Student: The target is the REM-1 domain of human Rhophilin-2: NPLAQTGRSKLQNQRAALNQQILKAVRMRTGAENLLKVATNSKVREQVRLELSFVNSDLQMLKEELEGLNISVGV

The starting binder is an antibody Fv: VH: QVQLQESGPGLVKPSQTLSLTCSFSGFSLSISILSVGWIRQPSGKGLEWLAYIDKEDEKDYNPSLKSRLTISKDTSKNQVSLKITSVTAADTAVYFCARSFNGRSYYWGQGTLVTVSS VL: DIQMTQSTSSLSASVGDRVTITCRASQRINKRLAWYQQKPGKAVKLLIYYASNLQSGVPSRFSGSGSGTDYTLTISSLQQEDFATYFCQQTLSSPYTFGQGTKLEIK

Folding the sequences together gives this model.
């Protein structure tokens, strides 16, 4: 059922894509946090902290974008 | 510190396979969430994304080149390789390896020139 | 595929000038846009991601803006070291396509 041409269908697709991106970023954040709990090597810890900052920056931007669509953000 | 170093053949004859290797230092390929991959630049032209591979061995190829590209990694050697089959003059370019997150490339090598010439 | 267009291939300016480089996407990319700087003999450098976020270590004279299909990179006070080629890239979906580049030449 191709509703892709309607404004409502387009908005629903945008929301779904954003939710999937947020879910992926949350899983990445959890993985990085778990690595920090067990990692003892300082180079590894510094690498993981830097990468965690990338994920957190993306999460903030994705959540702001979803709020702009007037949709509650699930975690 | 240098994080990424490309190596390649310099000169390849048409119809042959071009093989490139990216070697890393200063990070662990087995734990990084950054993808590693290849971007090329023909002389005087723009940049073209080729392929990425992540730590779970998930691969993403430029569909216009997918039938000719193979990306692989060797985590024990901290290396990523790219092969391009059936090369033509259109494959002459500087080839860069890069570390990327969500499509954007945070760290780039210096590039290696490959010329396809008979 | 999403095509990225930088309509100006080269641009001349003087040290101290405000410079704006533009980039247009063939469809809406929801601010998934990065800017890079390329200098001969040096590694390519990420300047801006998510259209407006300044990458760590990049001077504050660089800024990015835009939404939808139209994006800009601005250098507020051009320095000699800013002589380079600048590329935009959409980061919404693979293939992660680049603009053709804008070469900034310092008079």
């Amino acid at each position: 059922n191709p509703l892709a041409q309607t404004g409502r269908s387009k908005l629903q697709n945008q929301r779904a894509a954003l939710n999937q991106q947020i879910l992926k970023a949350v899983r990445m954040r959890t993985g990085a946090e778990n690595l920090l709990k067990v990692a003892t090597n300082s180079k590894v810890r510094e690498q993981v902290r830097l990468e965690l900052s990338f994920v957190n920056s993306d999460l903030q931007m994705l959540k702001e974008e979803l709020e702009g669509l007037n949709i509650s953000v699930g975690v | 510190q240098v994080q990424l170093q490309e190596s390649g053949p310099g000169l390849v004859k048409p119809s042959q396979t071009l093989s490139l290797t990216c070697s890393f230092s200063g990070f662990s390929l087995s734990i990084s969430i950054l993808s590693v991959g290849w971007i090329r630049q023909p002389s005087g032209k723009g940049l073209e994304w080729l392929a990425y591979i992540d730590k779970e061995d998930e691969k993403d190829y430029n569909p216009s080149l997918k039938s000719r590209l193979t990306i692989s990694k060797d985590t024990s050697k901290n290396q990523v390789s790219l092969k391009i089959t059936s090369v033509t003059a259109a494959d002459t370019a500087v080839y860069f390896c890069a570390r990327s997150f969500n499509g954007r490339s945070y760290y780039w090598g210096q590039g290696t020139l490959v010329t396809v010439s008979s | 595929d999403i095509q990225m267009t930088q309509s100006t291939s080269s641009l001349s300016a003087s040290v101290g000038d405000r410079v704006t480089i533009t980039c247009r996407a063939s469809q809406r990319i929801n601010k998934r846009l990065a800017w890079y700087q390329q200098k001969p003999g040096k590694a390519v450098k990420l300047l801006i991601y998510y259209a407006s976020n300044l990458q760590s270590g990049v001077p504050s004279r660089f800024s990015g803006s835009g939404s939808g299909t139209d994006y800009t990179l601005t250098i507020s006070s051009l320095q000699q070291e800013d002589f380079a080629t600048y590329f935009c890239q959409q980061t919404l979906s693979s293939p992660y396509t680049f603009g053709q580049g804008t070469k900034l030449e310092i008079k």

Where do they meet?

Tutor: On a helical surface of the target. Binder residues carry HC or LC for heavy or light chain, numbered sequentially along each; unlabelled residues are the target's. HC S32, HC R99 and the HC I33 backbone engage E51, while HC N102 and HC R104 hold D58. HC F101 lies against M28, F54, V55 and D58, and LC R32 reaches Q21 and E65. Every structure and binding change here is computed by a model, not measured.

Student: Does LC T91Q make this a weaker binder?

Tutor: No, predicted binding is essentially unchanged. The CDR-L3 threonine has no stable partner, and the longer glutamine only grazes Q21. Contacts elsewhere come and go, and the starting design remains the running best.

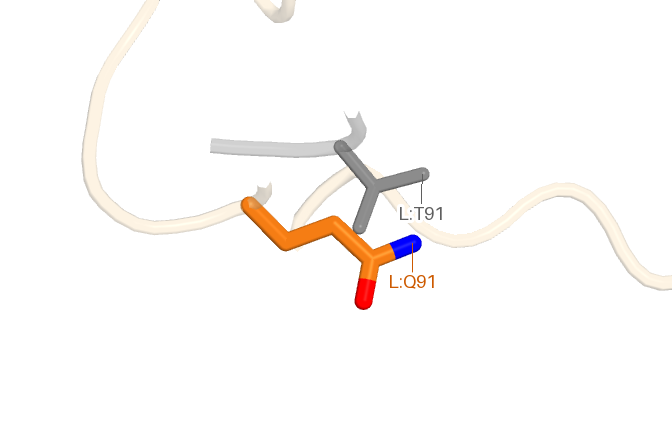
LC T91Q is shown with the old side chain gray and the new one orange; target residues, blue in close-ups, are too distant to appear here. Here and below, any dashes link polar atoms that lie close in one sampled model; the text follows the consensus of the predictions, so the two can differ.

Student: Should I prioritize HC N102Y/Y106D when choosing which binders to make?

Tutor: No, deprioritize it; predicted binding falls sharply. These CDR-H3 replacements remove an asparagine that hydrogen-bonds to D58 and a ring that rests on F54. The candidate cannot be placed reliably on the target, so its contacts are unknown, and neither replacement can be blamed alone.

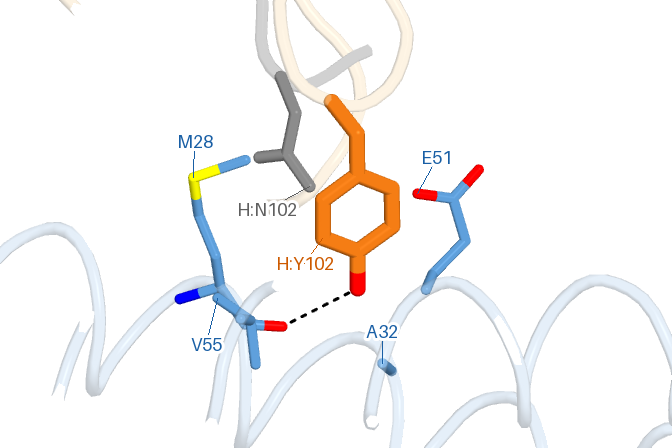
HC N102Y is shown near target M28, A32, E51 and V55, with the old binder laid onto the new pose.

Student: Does HC S32Y weaken binding?

Tutor: No, modelled binding looks unaffected. In CDR-H1, serine's hydrogen bond to E51 gives way to a tyrosine that bonds to the M28 backbone and touches M28, L35 and E51. Neighbouring HC I33 loses its hold on E51, which may cancel the gain. Serine stays.

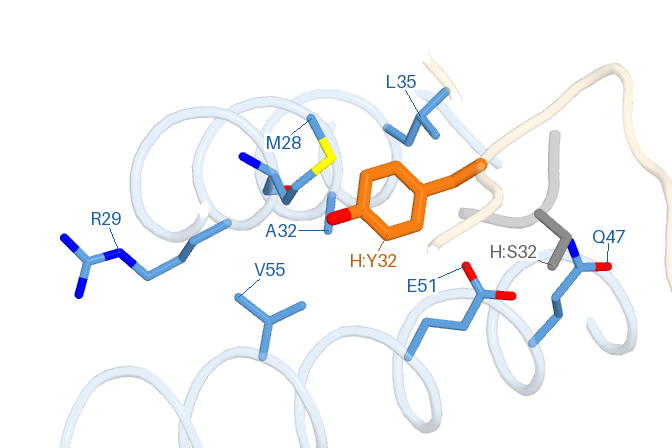
HC S32Y is shown with target residues including M28, L35 and E51.

Student: Assess whether HC F101V is likely to gain or lose affinity.

Tutor: It is predicted to gain, and becomes the running best. The CDR-H3 phenylalanine touches M28, F54, V55 and D58, whereas valine only brushes D58, so local contacts don't explain the gain. Elsewhere, HC I33 meets M28 and HC D54 forms a salt bridge with K24. Perhaps a smaller side chain lets the other loops settle.

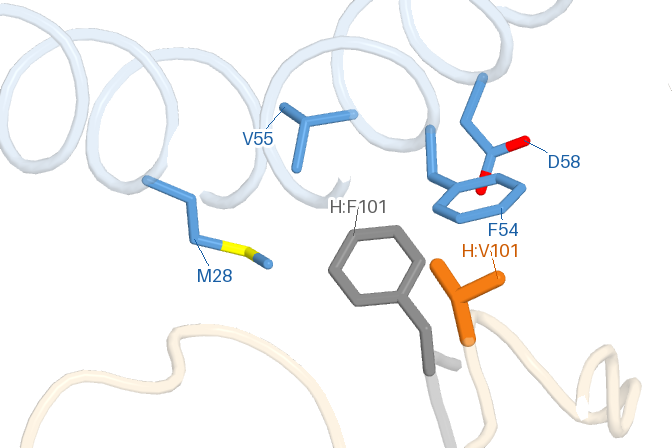
HC F101V is shown with target M28, F54, V55 and D58.

Student: Would HC L34S turn this into a better or a worse binder?

Tutor: A worse one, by prediction. The CDR-H1 leucine lies against E51 and F54; serine instead hydrogen-bonds to E51 through both backbone and side chain. The binder shifts, and HC F27, HC S28 and HC I31 lose Q47. The new bonds apparently don't repay the lost packing.

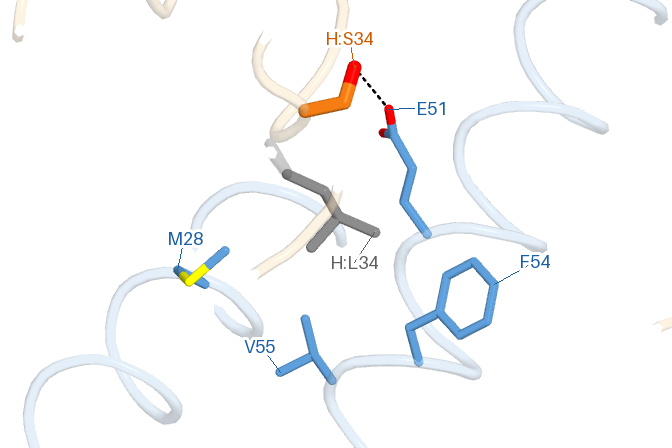
HC L34S is shown with target M28, E51, F54 and V55.

Student: Does HC I33P/LC R32Y make it a weaker binder?

Tutor: Yes, far weaker in the model, with no trustworthy placement on the target. Proline lacks the backbone NH that isoleucine can offer E51, and tyrosine cannot reproduce arginine's salt bridge from CDR-L1 to E65. Either loss could matter, but this candidate doesn't separate them.

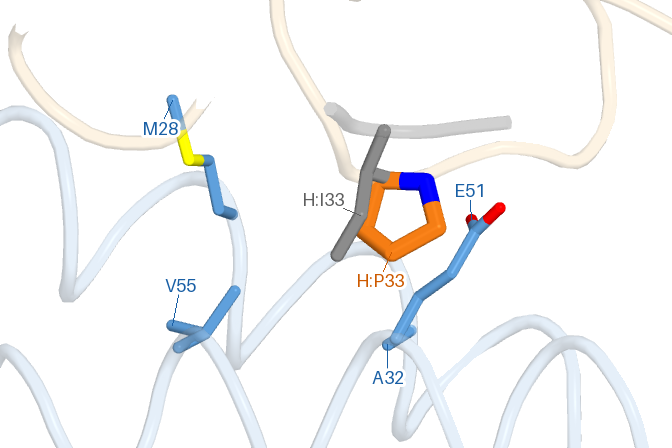
HC I33P is shown with target M28, A32, E51 and V55.

Student: Should I prioritize HC V101K?

Tutor: No, expected binding falls. Valine skims D58, and lysine only skims M28 and D58, forming no salt bridge. Polar contacts elsewhere reshuffle, with HC E58 replacing HC D54 as the partner of K24. A long side chain with an unpaired charge probably suits this spot poorly, and valine stays.

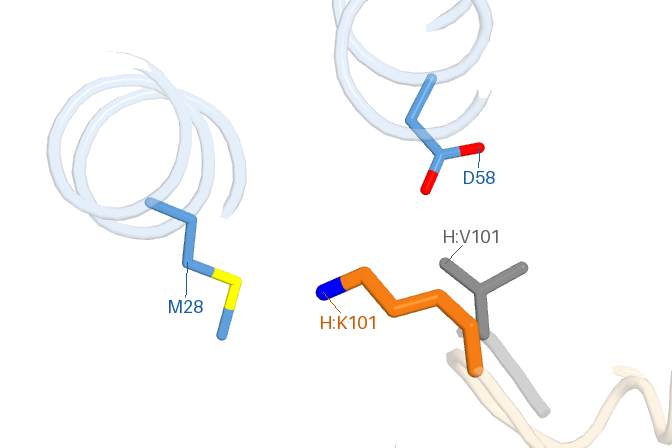
HC V101K is shown with target M28 and D58.

Student: Does HC I33V/K55F weaken binding?

Tutor: No, it strengthens predicted binding, and both replacements join the running best. Valine keeps the backbone bond to E51 and the M28 contact, and now nestles against G31 and A32. In CDR-H2, a lysine with no steady partner becomes a phenylalanine lying on R27 and M28, while HC E56 gains a salt bridge to R27. Removing a positive charge beside that arginine may help, though this candidate alone cannot divide the credit.

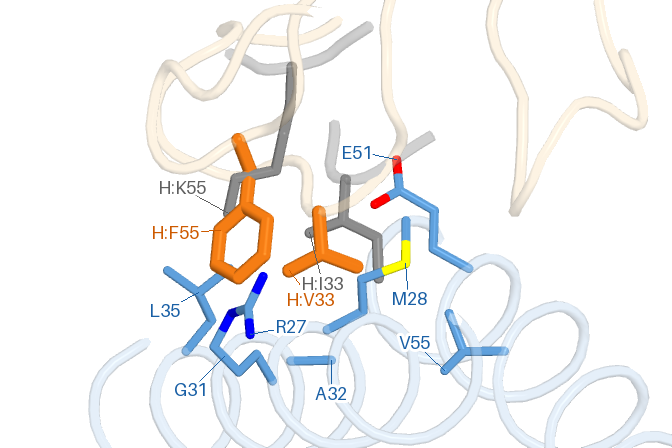
HC I33V/K55F is shown with target residues including R27, M28, G31, A32 and E51.

Student: Is the reversal, HC V33I, likely to gain or lose affinity?

Tutor: Likely to lose, the model says. Isoleucine keeps the backbone bond but leans on E51 and V55 instead of G31 and A32, and HC F55 loses R27. This isolates valine's advantage when HC F55 is present, plausibly a closer fit against two small helix residues.

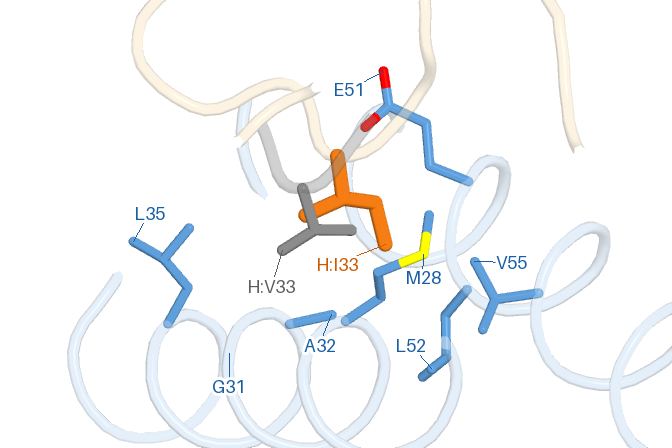
HC V33I is shown with target residues including M28, G31, A32, E51 and V55.

Student: Does HC Y107F/LC N53V give a better or a worse binder?

Tutor: Neither; it is predicted to stay comparable. The CDR-H3 ring keeps F54 and adds L50, and the CDR-L2 valine sits against M61, which asparagine only grazes. HC F27 loses Q47, however, and the extra nonpolar contact brings no clear benefit. Neither replacement is kept.

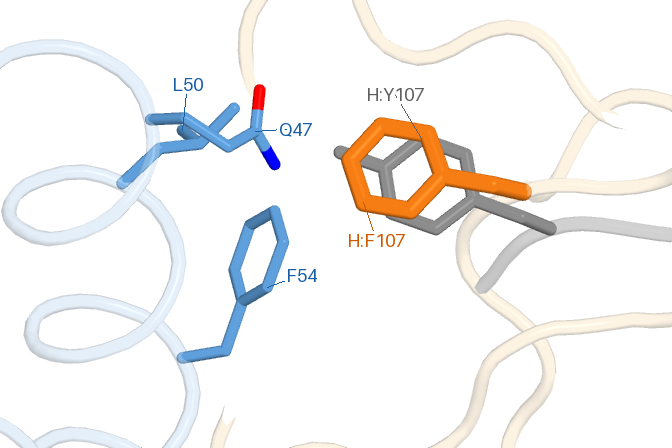
HC Y107F is shown with target Q47, L50 and F54.

Student: Does HC V33L make the binder weaker?

Tutor: Yes, weaker by prediction. Leucine retains G31, A32 and the backbone bond to E51 but gives up M28. As with isoleucine, HC F55 loses R27 and LC N30 loses its hydrogen bond to E65, suggesting that extra bulk here disturbs the wider fit.

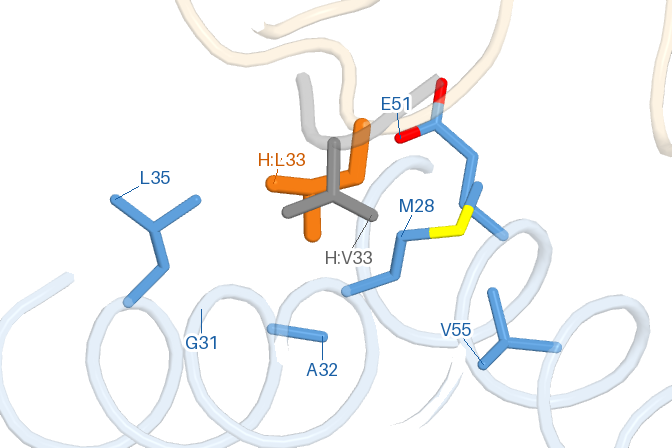
HC V33L is shown with target residues including M28, G31, A32 and E51.

Student: Should I prioritize HC V33L/LC R32L?

Tutor: No particular reason; computed binding about matches the running best, which stays. HC L33 touches G31, A32 and L35, again without M28. LC L32 trades arginine's bonds to Q21 and E65 for nonpolar contact with L62. Since HC V33L alone does worse, the LC replacement seems to compensate in this pairing.

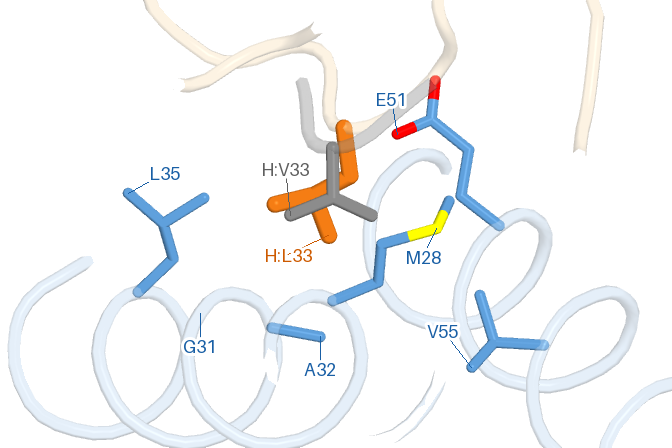
HC V33L, from the paired candidate, is shown with target residues including G31, A32 and L35.

Student: Does HC S35D weaken binding?

Tutor: No, it is predicted to strengthen it. The CDR-H1 serine hardly reaches K24 and M28, whereas aspartate forms a salt bridge with K24. HC D54 also gains one with R27. Negative charge appears to suit this basic patch, and the replacement enters the running best.

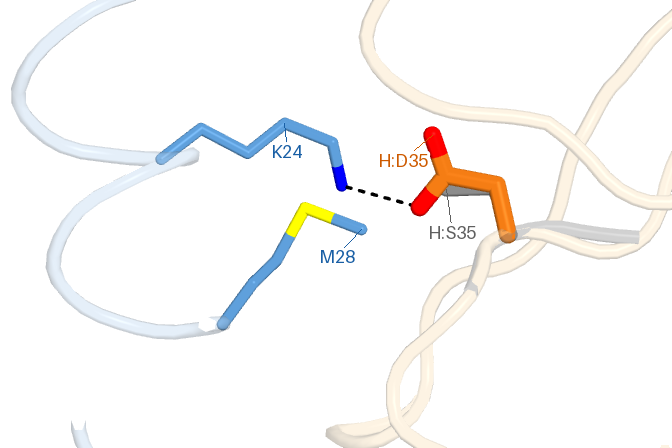
HC S35D is shown with target K24 and M28.

Student: Assess whether HC V33S is likely to gain or lose affinity.

Tutor: It is expected to lose a great deal. Serine still touches M28, G31 and A32, but the backbone bond to E51 disappears, as does the bond from HC S32 to E51. Valine's branched, nonpolar shape may hold the loop in position, so being small is evidently not enough.

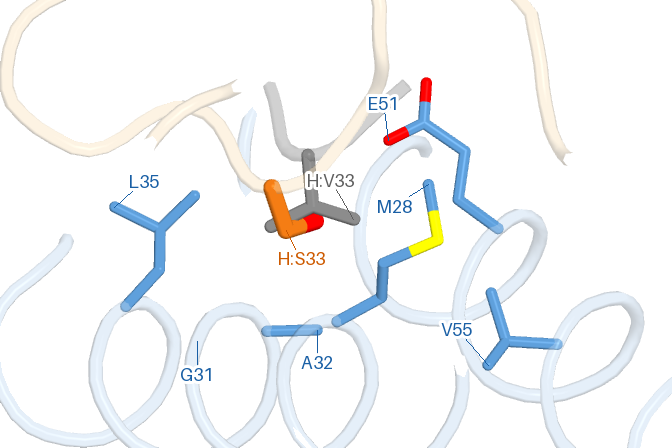
HC V33S is shown with target residues including M28, G31, A32 and E51.

Student: Would HC E56D/V101F make a better or a worse binder?

Tutor: A far worse one in the model. The CDR-H2 aspartate keeps glutamate's salt bridge to R27, and phenylalanine adds F54 and V55 to valine's contacts with M28 and D58. But the binder shifts: HC V33 loses M28 and A32, and HC D35 loses K24. The bulky ring may be displacing CDR-H1, although two things change together.

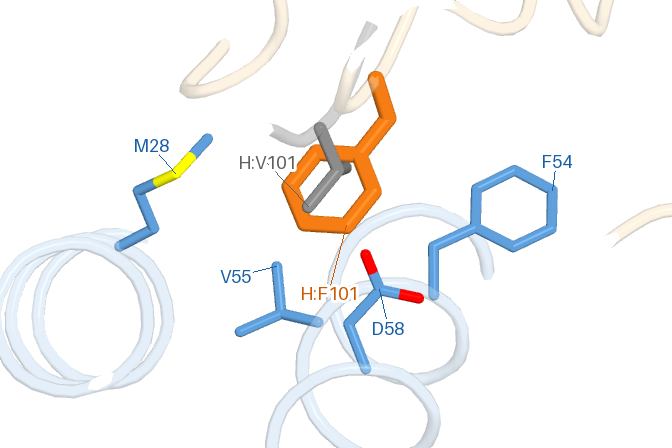
HC V101F is shown with target M28, F54, V55 and D58.

Student: Does HC E56D/Y106R make it a weaker binder?

Tutor: Yes, predicted binding is weaker. Aspartate still pairs with R27, and arginine lies against F54 as tyrosine does, but neighbouring HC Y107 loses F54. A flexible, charged side chain may be a poorer partner for that aromatic surface.

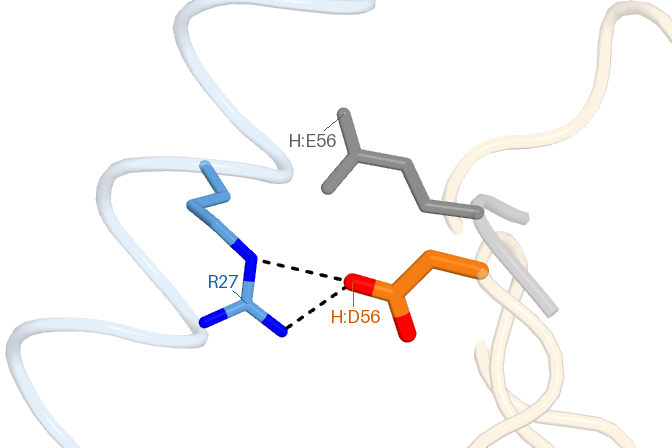
HC E56D, from the candidate also carrying HC Y106R, is shown with target R27.

Student: Does HC E56D alone weaken binding?

Tutor: No, modelled binding looks unaffected, and the running best keeps glutamate. Either acid reaches R27, although HC D54 loses its own bridge there. This points to HC V101F and HC Y106R as the likely liabilities in the previous two candidates.

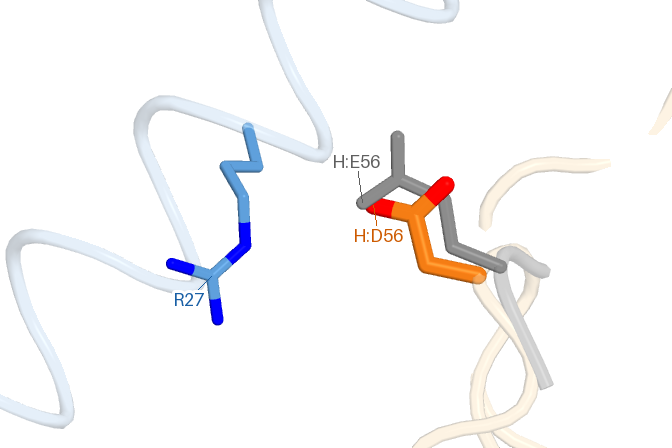
HC E56D alone is shown with target R27.

Student: Is HC Y52E/Y106L likely to gain or lose affinity?

Tutor: Likely to lose, by prediction. In CDR-H2, glutamate turns tyrosine's packing against K24 into a salt bridge, while leucine maintains the CDR-H3 contact with F54. However, the bridges from HC R104 to D58 and HC D54 to R27 vanish. K24 already has acidic partners, so another may add little, but the two effects aren't separated.

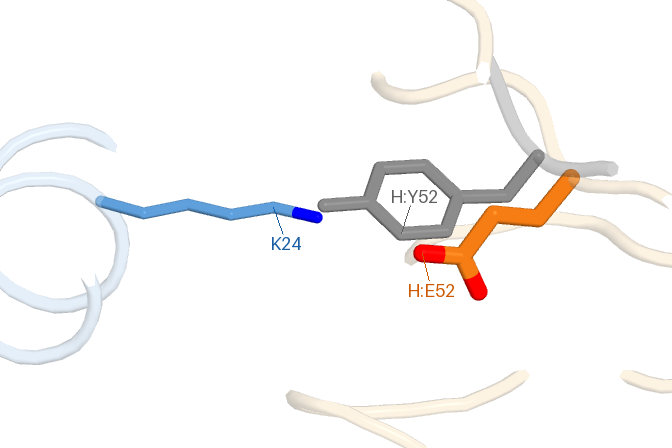
HC Y52E is shown with target K24.

Student: Does HC Y106I turn this into a better or a worse binder?

Tutor: A slightly worse one, as computed, so tyrosine stays. Isoleucine still contacts F54, and new contacts appear elsewhere, so contacts alone don't explain the dip. A flat ring may simply match F54 a little better.

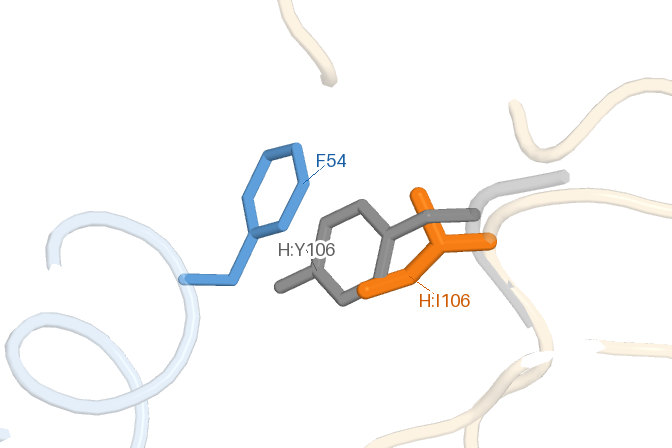
HC Y106I is shown with target F54.

Student: Which design comes out best overall?

Tutor: The one carrying HC I33V/S35D/K55F/F101V, with LC unchanged. It is predicted to bind far better than the start, with a confidently modelled interface. Its sequence is: VH: QVQLQESGPGLVKPSQTLSLTCSFSGFSLSISVLDVGWIRQPSGKGLEWLAYIDFEDEKDYNPSLKSRLTISKDTSKNQVSLKITSVTAADTAVYFCARSVNGRSYYWGQGTLVTVSS VL: DIQMTQSTSSLSASVGDRVTITCRASQRINKRLAWYQQKPGKAVKLLIYYASNLQSGVPSRFSGSGSGTDYTLTISSLQQEDFATYFCQQTLSSPYTFGQGTKLEIK

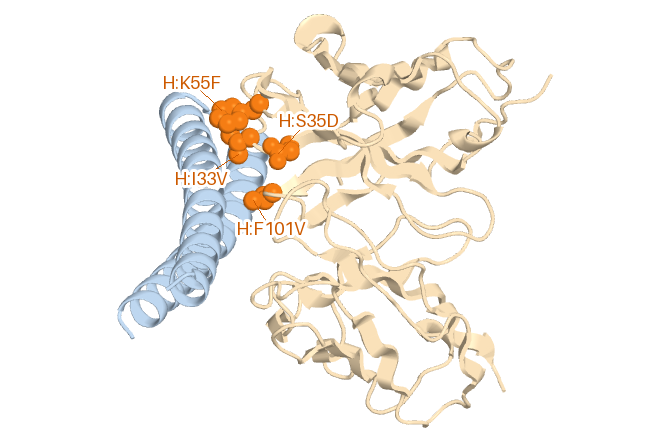
The whole final complex is shown with the target pale blue, the binder pale orange and the side chains that differ from the start as orange spheres.

Student: What does this target want from a binder?

Tutor: The predictions favor nonpolar contact around M28, flanked by matched charges. Valine is preferred at HC 33, against M28, G31 and A32, and at HC 101, beside M28 and D58. HC F55 covers R27 and M28, though its own contribution is never isolated. The basic K24 and R27 patch suits acids at HC 35, HC 54 and HC 56, with either length tolerated at HC 56.

They also favor keeping the polar anchors: HC S32, HC R99 and the HC V33 backbone on E51, and HC N102 and HC R104 on D58. Leucine is preferred to serine at HC 34, and tyrosine does best at HC 106, against F54. LC R32 holds Q21 and E65, though leucine there is tolerated alongside HC V33L.

The predictions argue against serine or a lone increase in bulk at HC 33, phenylalanine or lysine at HC 101, and probably charge at HC 106. Extra contact at one position is a poor bargain when it appears to pull the other loops out of place.